How does a binder grip a surface that offers almost no charge to pair with? The target is a ricin B lectin domain-containing protein from Boletales. The site consists largely of aliphatic side chains and prolines on strands and loops, interspersed with neutral polar groups, so binding must rely on nonpolar fit and hydrogen bonds.

Target sequence: MALLSNGQYRIFNAQFTTQDADLLLGSPTAAIAGVTDNSDSFNMVWNLTNIASQVNQFTLTNAAPTAQGAYASIDQTIIGAGVHGSSNAAIWTLLPAAQSGQYQIMAPSAVATVPSGLVWSLASGEGTQITLASIALNDLSQVWTFQPQSGNVARGLDELD

Starting binder, a 63-residue minibinder: MYTIEEVIEIAKEAIREEFAENIEVVLSVSDKDGNFMFIYRDKDTGKLYFYRLTNGESLVLEI

The predicted pose of the binder on its target:
């Protein structure tokens, strides 16, 4: 059973807790970076789609109209590689971190049955591109939470007095 | 205190008792506080699993 359902999420960093994953300028091929959350921005909203034949593997597409359905992707699974928008999907693997609702996001490997051991990592600083780093147990900069975008936000907007 | 190698061996033994007898550890990480994770392959099915022991709590799931 998948750890997260299909749907829209903002993906917050557990160390830099005001920042979530943002496709810069909503541009289809731009860097994906840690940016201070803005509830009005779709550049930081991601459609999570689970892969039906593979447990806890998923794709992310950006919800901004300007992103034209760009995937969160990587060119090569190597340390320091930047996560960016692309028309080519990357299939990410979700790994539970130490606390309930916390996850690490592992990159695909060239050999499908060999885990890469490289995960999303965020350095300090507004607008810093998310890069791959060797998985570590106690590094909150590699830990992410997925805040659902749907439902409650839509109802809040409908509660106009 | 346990070395990193000792923690890995303890984890491998715990996995055999709980889930599968015939495993191959393909990735492992531990720290000095006794926390660790590993990814293993069940050699009989070829499936990959994630195991994590953090703050005395364990979790296993297929990936």
């Amino acid at each position: 059973m998948a750890l997260l359902s299909n749907g829209q999420y903002r993906i917050f960093n557990a160390q830099f807790t005001t920042q979530d994953a943002d496709l810069l300028l909503g541009s289809p091929t731009a860097a994906i970076a840690g940016v201070t959350d803005n509830s009005d921005s779709f550049n930081m909203v991601w459609n999570l789609t689970n892969i039906a034949s593979q447990v806890n593997q998923f794709t992310l597409t950006n919800a901004a109209p300007t992103a034209q359905g760009a995937y969160a992707s990587i060119d090569q699974t190597i340390i320091g590689a930047g996560v960016h928008g692309s028309s080519n999907a990357a299939i990410w693997t979700l790994l539970p971190a130490a606390q309930s609702g916390q996850y690490q996001i592992m990159a695909p490997s060239a050999v499908a049955t060999v885990p890469s051991g490289l995960v999303w990592s965020l350095a300090s600083g507004e607008g810093t591109q998310i890069t791959l780093a060797s998985i570590a147990l106690n590094d909150l900069s590699q830990v992410w939470t997925f805040q659902p975008q749907s439902g409650n936000v839509a109802r809040g907007l409908d509660e106009l007095d | 205190m346990y070395t990193i190698e000792e923690v890995i061996e303890i984890a491998k033994e715990a996995i055999r008792e709980e889930f599968a007898e015939n495993i191959e550890v393909v990735l492992s990480v531990s720290d000095k506080d006794g926390n660790f994770m590993f990814i293993y392959r069940d050699k009989d099915t070829g499936k990959l699993y994630f195991y994590r022991l953090t703050n005395g709590e364990s979790l296993v799931l297929e990936i």

All structures and outcomes here are computed, and none has been checked by experiment. Each candidate is made from, and compared with, the parent sequence, meaning the best design so far. Replacements are always in the binder, which faces the target with four strands.

## Candidate 1

Predict the effect of L59W on complex formation.

Result: Complex formation is predicted to be essentially unaffected, and the parent stays. Leu59, on the binder's fourth strand, packs against target Pro96, and tryptophan does the same. Binder Arg52 gains a hydrogen bond to target Gln104, but neither this nor the larger ring brings a clear benefit.

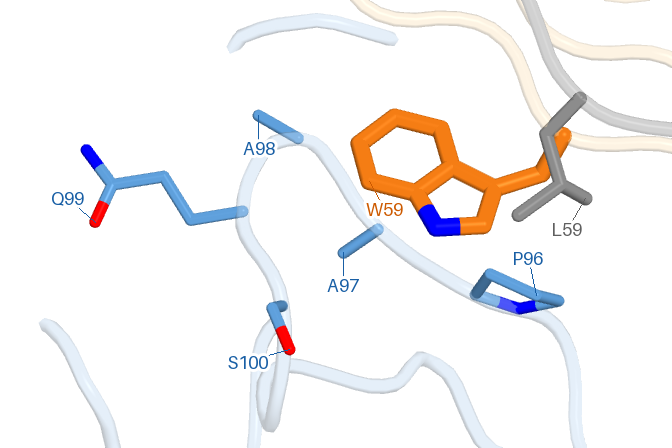
L59W near target residues Pro96 to Ser100, with the old side chain gray, the new one orange and the target's residues blue. Only one of the repeated predictions is pictured each time, with dashes for its possible hydrogen bonds; the text counts only contacts that most of the models share.

## Candidate 2

How should R52K rank against the parent sequence?

Result: Below it in predicted binding, so Arg52 is kept. This third-strand arginine lies against target Ala97 and hydrogen-bonds to the backbone of Leu137. Lysine still touches Ala97 but bonds to that residue's backbone instead, while binder Asp31 and Thr54 lose their packing on Leu137 and Ala98. With the charge unchanged, arginine's reach and branched hydrogen-bonding tip probably make the difference.

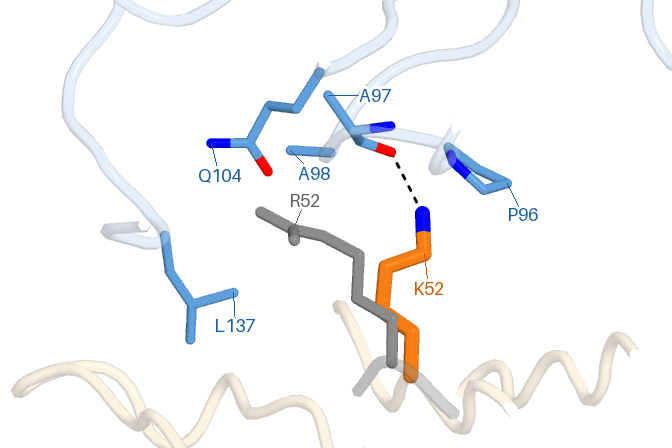
R52K with target Pro96, Ala97, Ala98, Gln104 and Leu137.

## Candidate 3

Does F36N outperform the parent sequence?

Result: No, they are predicted to perform alike, and Phe36 stays. This second-strand residue only grazes target Leu137, as does asparagine. The aromatic ring apparently contributes little to the interface.

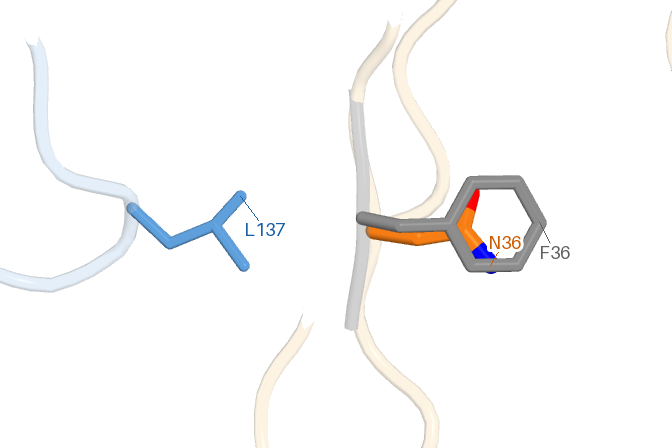
F36N beside target Leu137.

## Candidate 4

Is T54D a stronger binder than the parent sequence, or a weaker one?

Result: Neither; predicted binding is equivalent, and the parent is retained. Threonine and aspartate both rest against target Ala98 from the third strand. This small contact may be exposed enough for a carboxylate to stay hydrated.

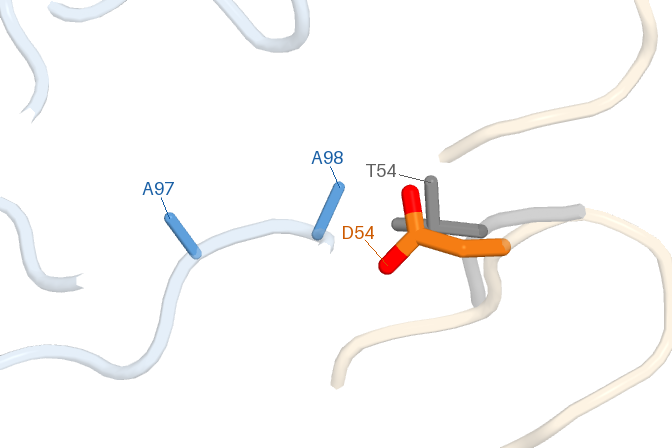
T54D near target Ala97 and Ala98.

## Candidate 5

Rate D31P: helps, hurts or neutral?

Result: It hurts predicted binding and is dropped. Asp31, on the first strand, packs against target Leu137 and hydrogen-bonds to Asn138. Proline loses that bond and only brushes Leu137. Its ring also constrains the backbone, which may be unsuitable at this point in the strand.

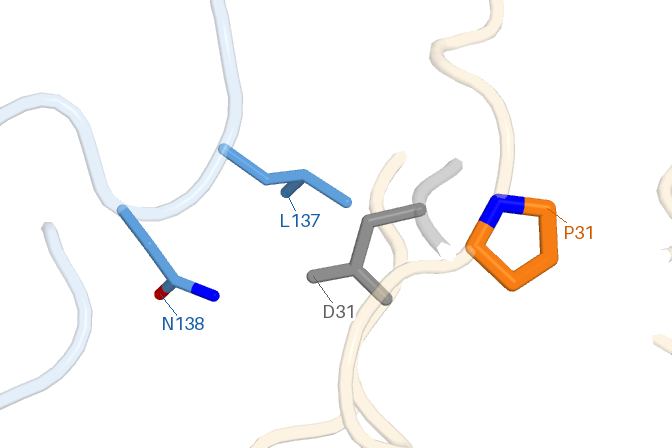
D31P with target Leu137 and Asn138.

## Candidate 6

What should V26W/D31Y/R52W/T54I do to complex formation?

Result: Complex formation is predicted to be strongly disfavoured, and the parent stands. The original residues touch target Pro115, Leu137, Ala97 and Ala98 respectively, with Asp31 and Arg52 also supplying hydrogen bonds. The variant cannot be placed reliably on the target. Three large aromatics could crowd the interface, but no single replacement can be blamed.

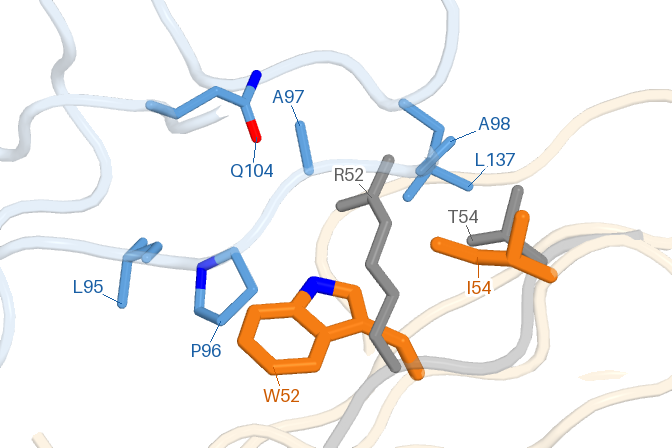
R52W and T54I laid onto the parent's pose, near target Leu95 to Ala98, Gln104 and Leu137.

## Candidate 7

Where does I63K rank relative to the parent sequence?

Result: Far below it in predicted binding, so it is discarded. Ile63 ends the fourth strand and packs against target Thr93 and Leu95. With lysine, no dependable binding arrangement emerges. A flexible, charged side chain is probably a poor match for this largely nonpolar patch.

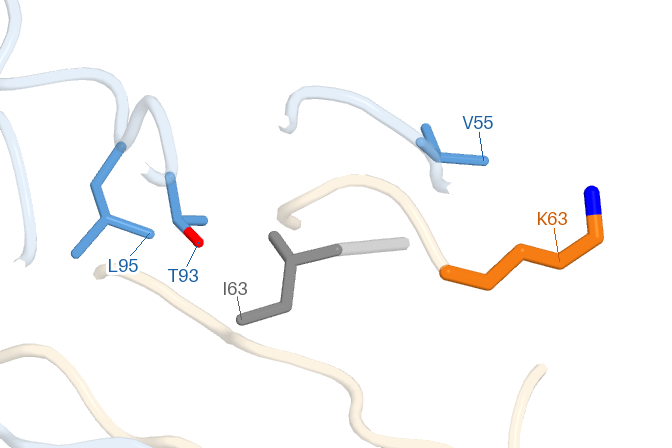
I63K laid onto the parent's pose, near target Val55, Thr93 and Leu95.

## Candidate 8

Does I63W bind better than the parent sequence?

Result: No, it is predicted to underperform, and Ile63 remains. Tryptophan still covers target Thr93 and Leu95, and binder Leu27 gains contact with Pro115. However, binder Asp31, Ile39 and Glu62 lose their packing on target Leu137, Met106 and Val55 respectively. The bulky ring seems to be accommodated by shifting the rest of the binder.

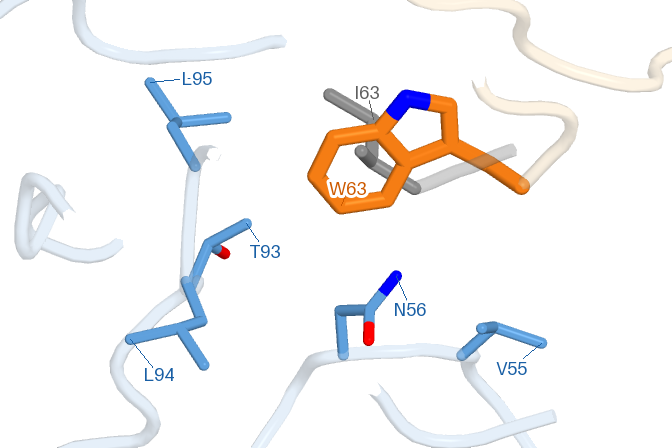
I63W with target Val55, Asn56, Thr93, Leu94 and Leu95.

## Candidate 9

Which better describes F36R: a stronger binder or a weaker one?

Result: Neither; it is expected to bind about as well as the parent, which is kept. Like phenylalanine, arginine merely skims target Leu137. Position 36 appears peripheral enough to tolerate a charge.

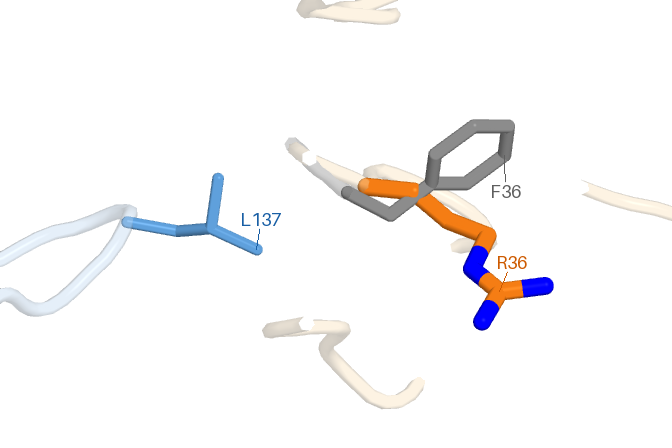
F36R beside target Leu137.

## Candidate 10

Does V25P help, hurt or make no difference?

Result: It helps predicted binding greatly and becomes the parent sequence. Neither valine nor proline at this first-strand position keeps steady contact with the target. Elsewhere, binder Leu27 gains packing on target Pro115, Arg41 gains a hydrogen bond to Thr113, and Glu62 forms a backbone hydrogen bond to target Asn56, while Asp31 loses its packing on Leu137. The benefit is presumably indirect: proline may hold the strand in a shape that seats the binder better.

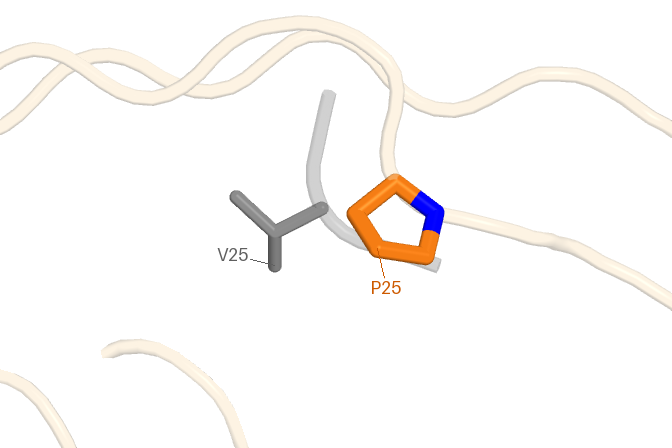
V25P, with no target residue close enough to be drawn.

## Candidate 11

Predict how F50L/R52K/N55D/I63L affects complex formation.

Result: Complex formation is predicted to be much less favourable, so none of these is kept. On the third strand, Phe50 spans target Leu95 and Pro96, whereas leucine reaches only Pro96. Lys52 bonds to the Pro96 backbone, giving up arginine's hold on Ala97 and Leu137. Leu63 retains Thr93 and Leu95 and adds a backbone-to-backbone hydrogen bond with target Asn56. Binder loop position 55 stays out of steady contact, and Leu27 leaves Pro115. R52K has already fared worse alone, but each replacement's share here is unknown.

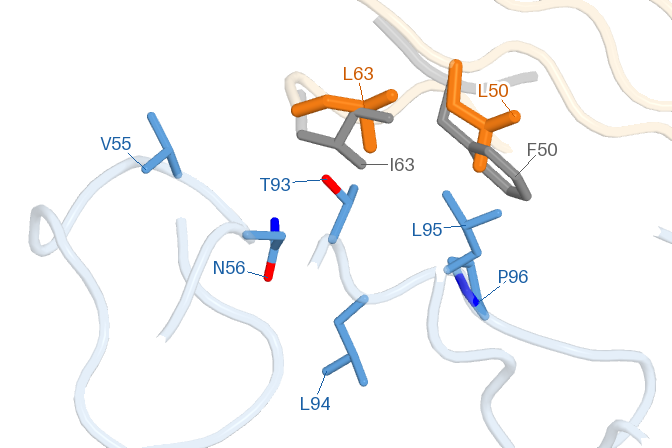
I63L and F50L with target Val55, Asn56 and Thr93 to Pro96.

## Candidate 12

How should M37L/L48K/V60L/L61V rank against the parent sequence?

Result: Above it in predicted binding, and all four replacements pass into the new parent. Leu37, on the second strand, keeps methionine's packing on target Ile135 and Leu137. Lys48, on the third, still lies against Thr113 and adds a hydrogen bond to the Ala112 backbone. On the fourth, Val61 preserves the Pro96 contact, and position 60 still has no steady partner.

Binder Asp31 regains Leu137 and Arg52 bonds to Gln104, while Leu27 loses Pro115 and Arg41 loses a hydrogen bond to Thr113. Lysine suits its site in principle, with a hydrocarbon stem for packing and an amine for bonding, but the gain belongs to the set.

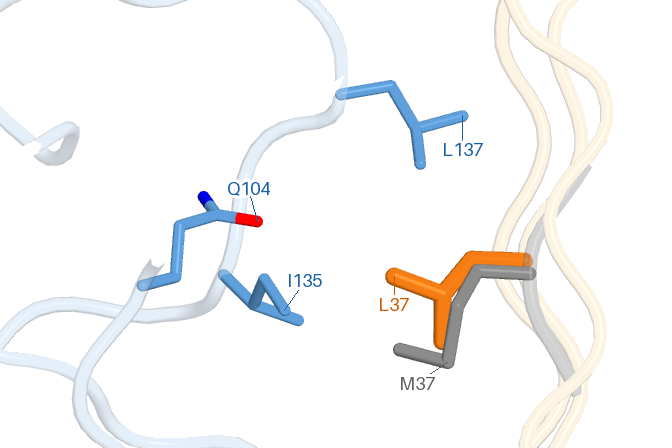
M37L with target Gln104, Ile135 and Leu137.

## Candidate 13

Does F36W outperform the parent sequence?

Result: No, its predicted binding is poorer, and Phe36 stays. Tryptophan hardly meets target Leu137, just like phenylalanine, but binder Arg52 loses its bond to Gln104. Since asparagine and arginine were tolerated in an earlier parent, the wide ring may disturb its neighbours; its own target contact does not explain the decline.

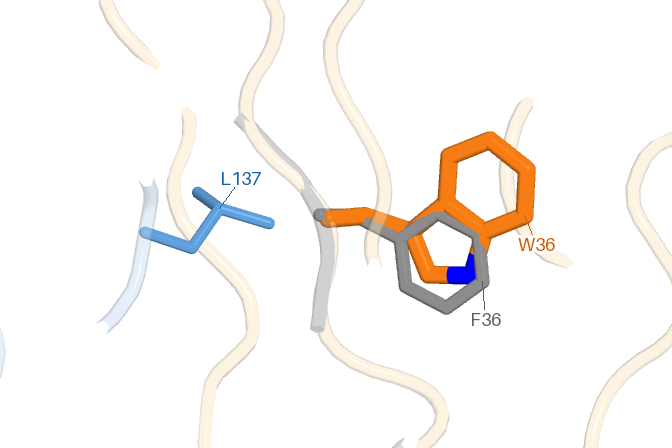
F36W beside target Leu137.

## Candidate 14

Is I63T the stronger or the weaker binder, compared with its parent?

Result: It is predicted to be much weaker and is set aside. Threonine keeps isoleucine's branching but is shorter and carries a hydroxyl, and the complex has no trustworthy modelled arrangement. Together with the lysine and tryptophan results, this suggests that target Thr93 and Leu95 need a nonpolar partner of the proper size.

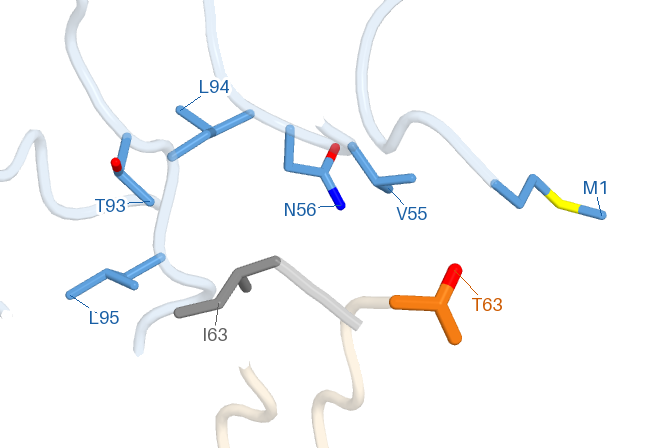
I63T laid onto the parent's pose, near target Met1, Val55, Asn56 and Thr93 to Leu95.

## Candidate 15

Rate F50L on its own: helps, hurts or neutral?

Result: It hurts predicted binding, so Phe50 is retained. Leucine holds target Leu95 but loses Pro96. Binder Asp31, Leu37 and Arg41 also lose packing on Leu137, Ile135 and Thr113 respectively. New contacts from Leu27 to Pro115, Val29 to Ile135 and Arg52 to the Pro96 backbone do not compensate. In both Leu50 variants, leucine covers only one of phenylalanine's partners, suggesting that the ring's breadth matters.

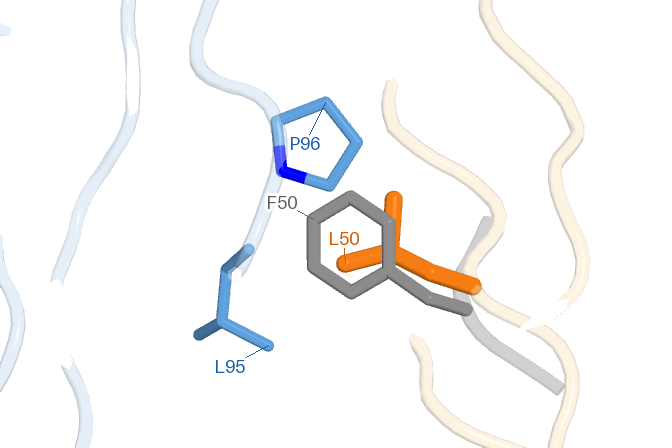
F50L with target Leu95 and Pro96.

## Candidate 16

What effect should D31E/I39T/L59M/E62D have on complex formation?

Result: It is predicted to be heavily disfavoured, and the parent is unchanged. Binder Asp31, Ile39 and Leu59 pack on target Leu137, Pro115 and Pro96, while Glu62 touches target Val55 and bonds through its backbone to Asn56. The variant's position on the target is too uncertain to read contacts from. Making second-strand Ile39 smaller and polar is a plausible cost, but it is not tested alone.

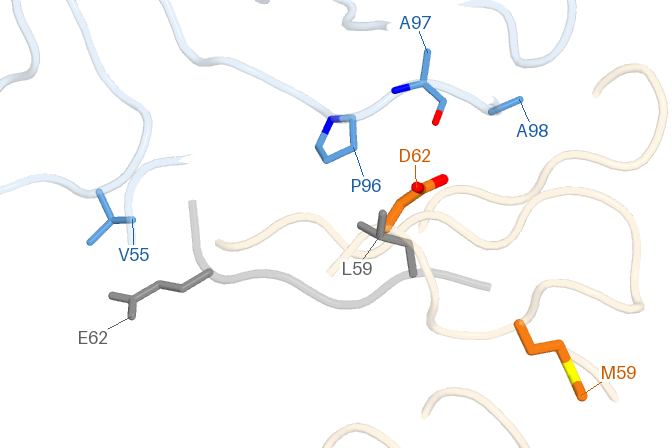
E62D and L59M laid onto the parent's pose, near target Val55, Pro96, Ala97 and Ala98.

## Candidate 17

Where should L59I be placed relative to the parent sequence?

Result: Above it in predicted binding, making this the new parent. Both isomers pack against target Pro96, so the contacts do not explain the gain. Isoleucine branches at its beta carbon, which generally favours strands and may steady this one.

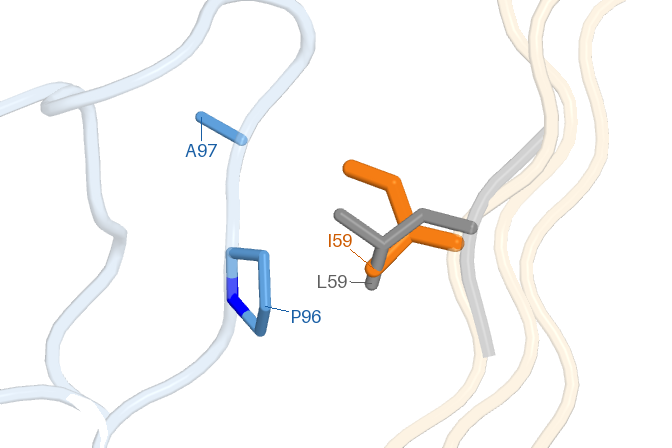
L59I with target Pro96 and Ala97.

## Candidate 18

Does I39M/R41Y/V61L/I63L outperform the parent sequence?

Result: No, it is expected to underperform and is not carried forward. Met39 adds target Ile135 to isoleucine's Met106 and Pro115 contacts, and Leu61 adds target Asn56 to Pro96. However, second-strand Tyr41 scarcely reaches Thr113, where arginine packs, and Leu63 leaves Thr93 and Leu95 for Pro115. Binder Thr54 gains Ala98, but Val29 and Asn35 lose Leu137 and Arg52 loses Gln104. The binder appears to sit differently, for reasons that cannot be traced to one replacement.

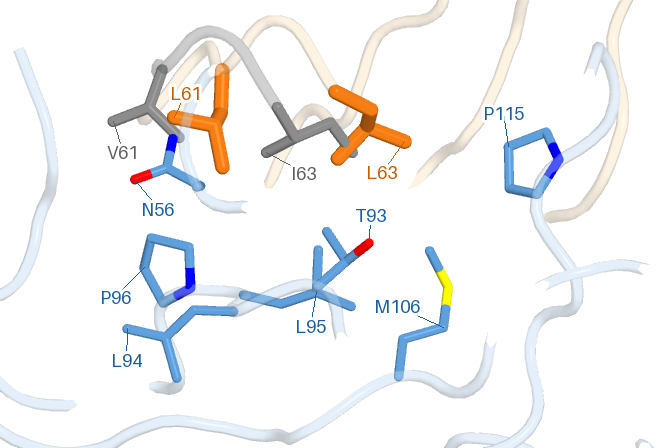
I63L and V61L with target Asn56, Thr93 to Pro96, Met106 and Pro115.

## Candidate 19

Which better describes I59Y: stronger than the parent sequence, or weaker?

Result: Weaker, according to the prediction, so Ile59 stays. Tyrosine keeps target Pro96, adds Ala98 and hydrogen-bonds to the Ser100 backbone. Binder Arg52 also gains a bond to the Pro96 backbone, and Thr54 packs on Ala98. These added contacts do not account for the decline. As tryptophan was no better than leucine, compact branching may matter more here than reach.

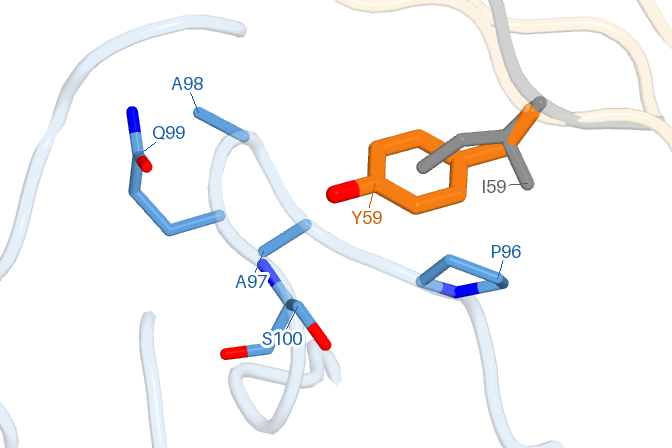
I59Y with target residues Pro96 to Ser100.

## What the target wants

The best design is candidate 17, which carries V25P/M37L/L48K/L59I/V60L/L61V. It is predicted to bind far better than the starting design, with a confidently modelled interface.

Final sequence: MYTIEEVIEIAKEAIREEFAENIEPVLSVSDKDGNFLFIYRDKDTGKKYFYRLTNGESILVEI

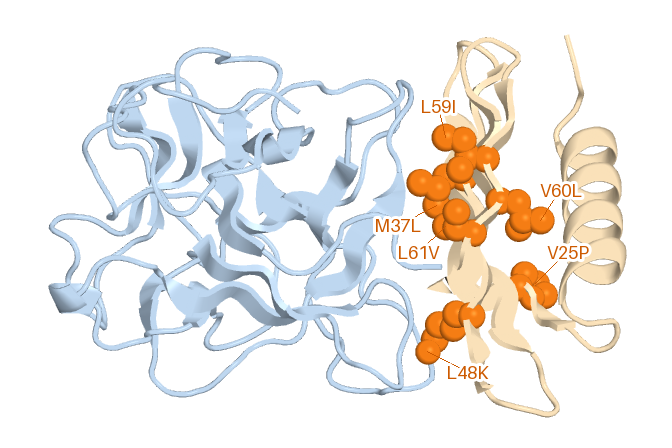
The whole final complex, with the target pale blue, the binder pale orange and the side chains that differ from the start as orange spheres.

The predictions favour close nonpolar coverage of the target's Thr93 to Pro96 strand. Binder position 63 prefers isoleucine against Thr93 and Leu95, position 50 prefers a phenylalanine spanning Leu95 and Pro96, and position 59 does best with isoleucine, joined on Pro96 by Val61. Other aliphatic residues complete the surface: Val26 and Ile39 meet target Pro115, Ile39 also meets Met106, Val29 and Leu37 meet Leu137, and Leu37 also meets Ile135.

Among polar residues, the predictions favour arginine at 52, reaching target Gln104 and the Leu137 backbone. Lys48 bonds to the Ala112 backbone and shares Thr113 with Arg41, while Glu62 meets target Val55 and Asn56, though none of these binder residues is tested alone. Proline at 25 gives a large predicted gain without steady target contact, and positions 36 and 54 tolerate the polar replacements tried.

The predictions argue against polar, charged or oversized side chains at 63, leucine at 50, lysine at 52 and proline at 31. They also give no reward for extra aromatic bulk at 36 or 59: on this site, good fit appears to matter more than added contact.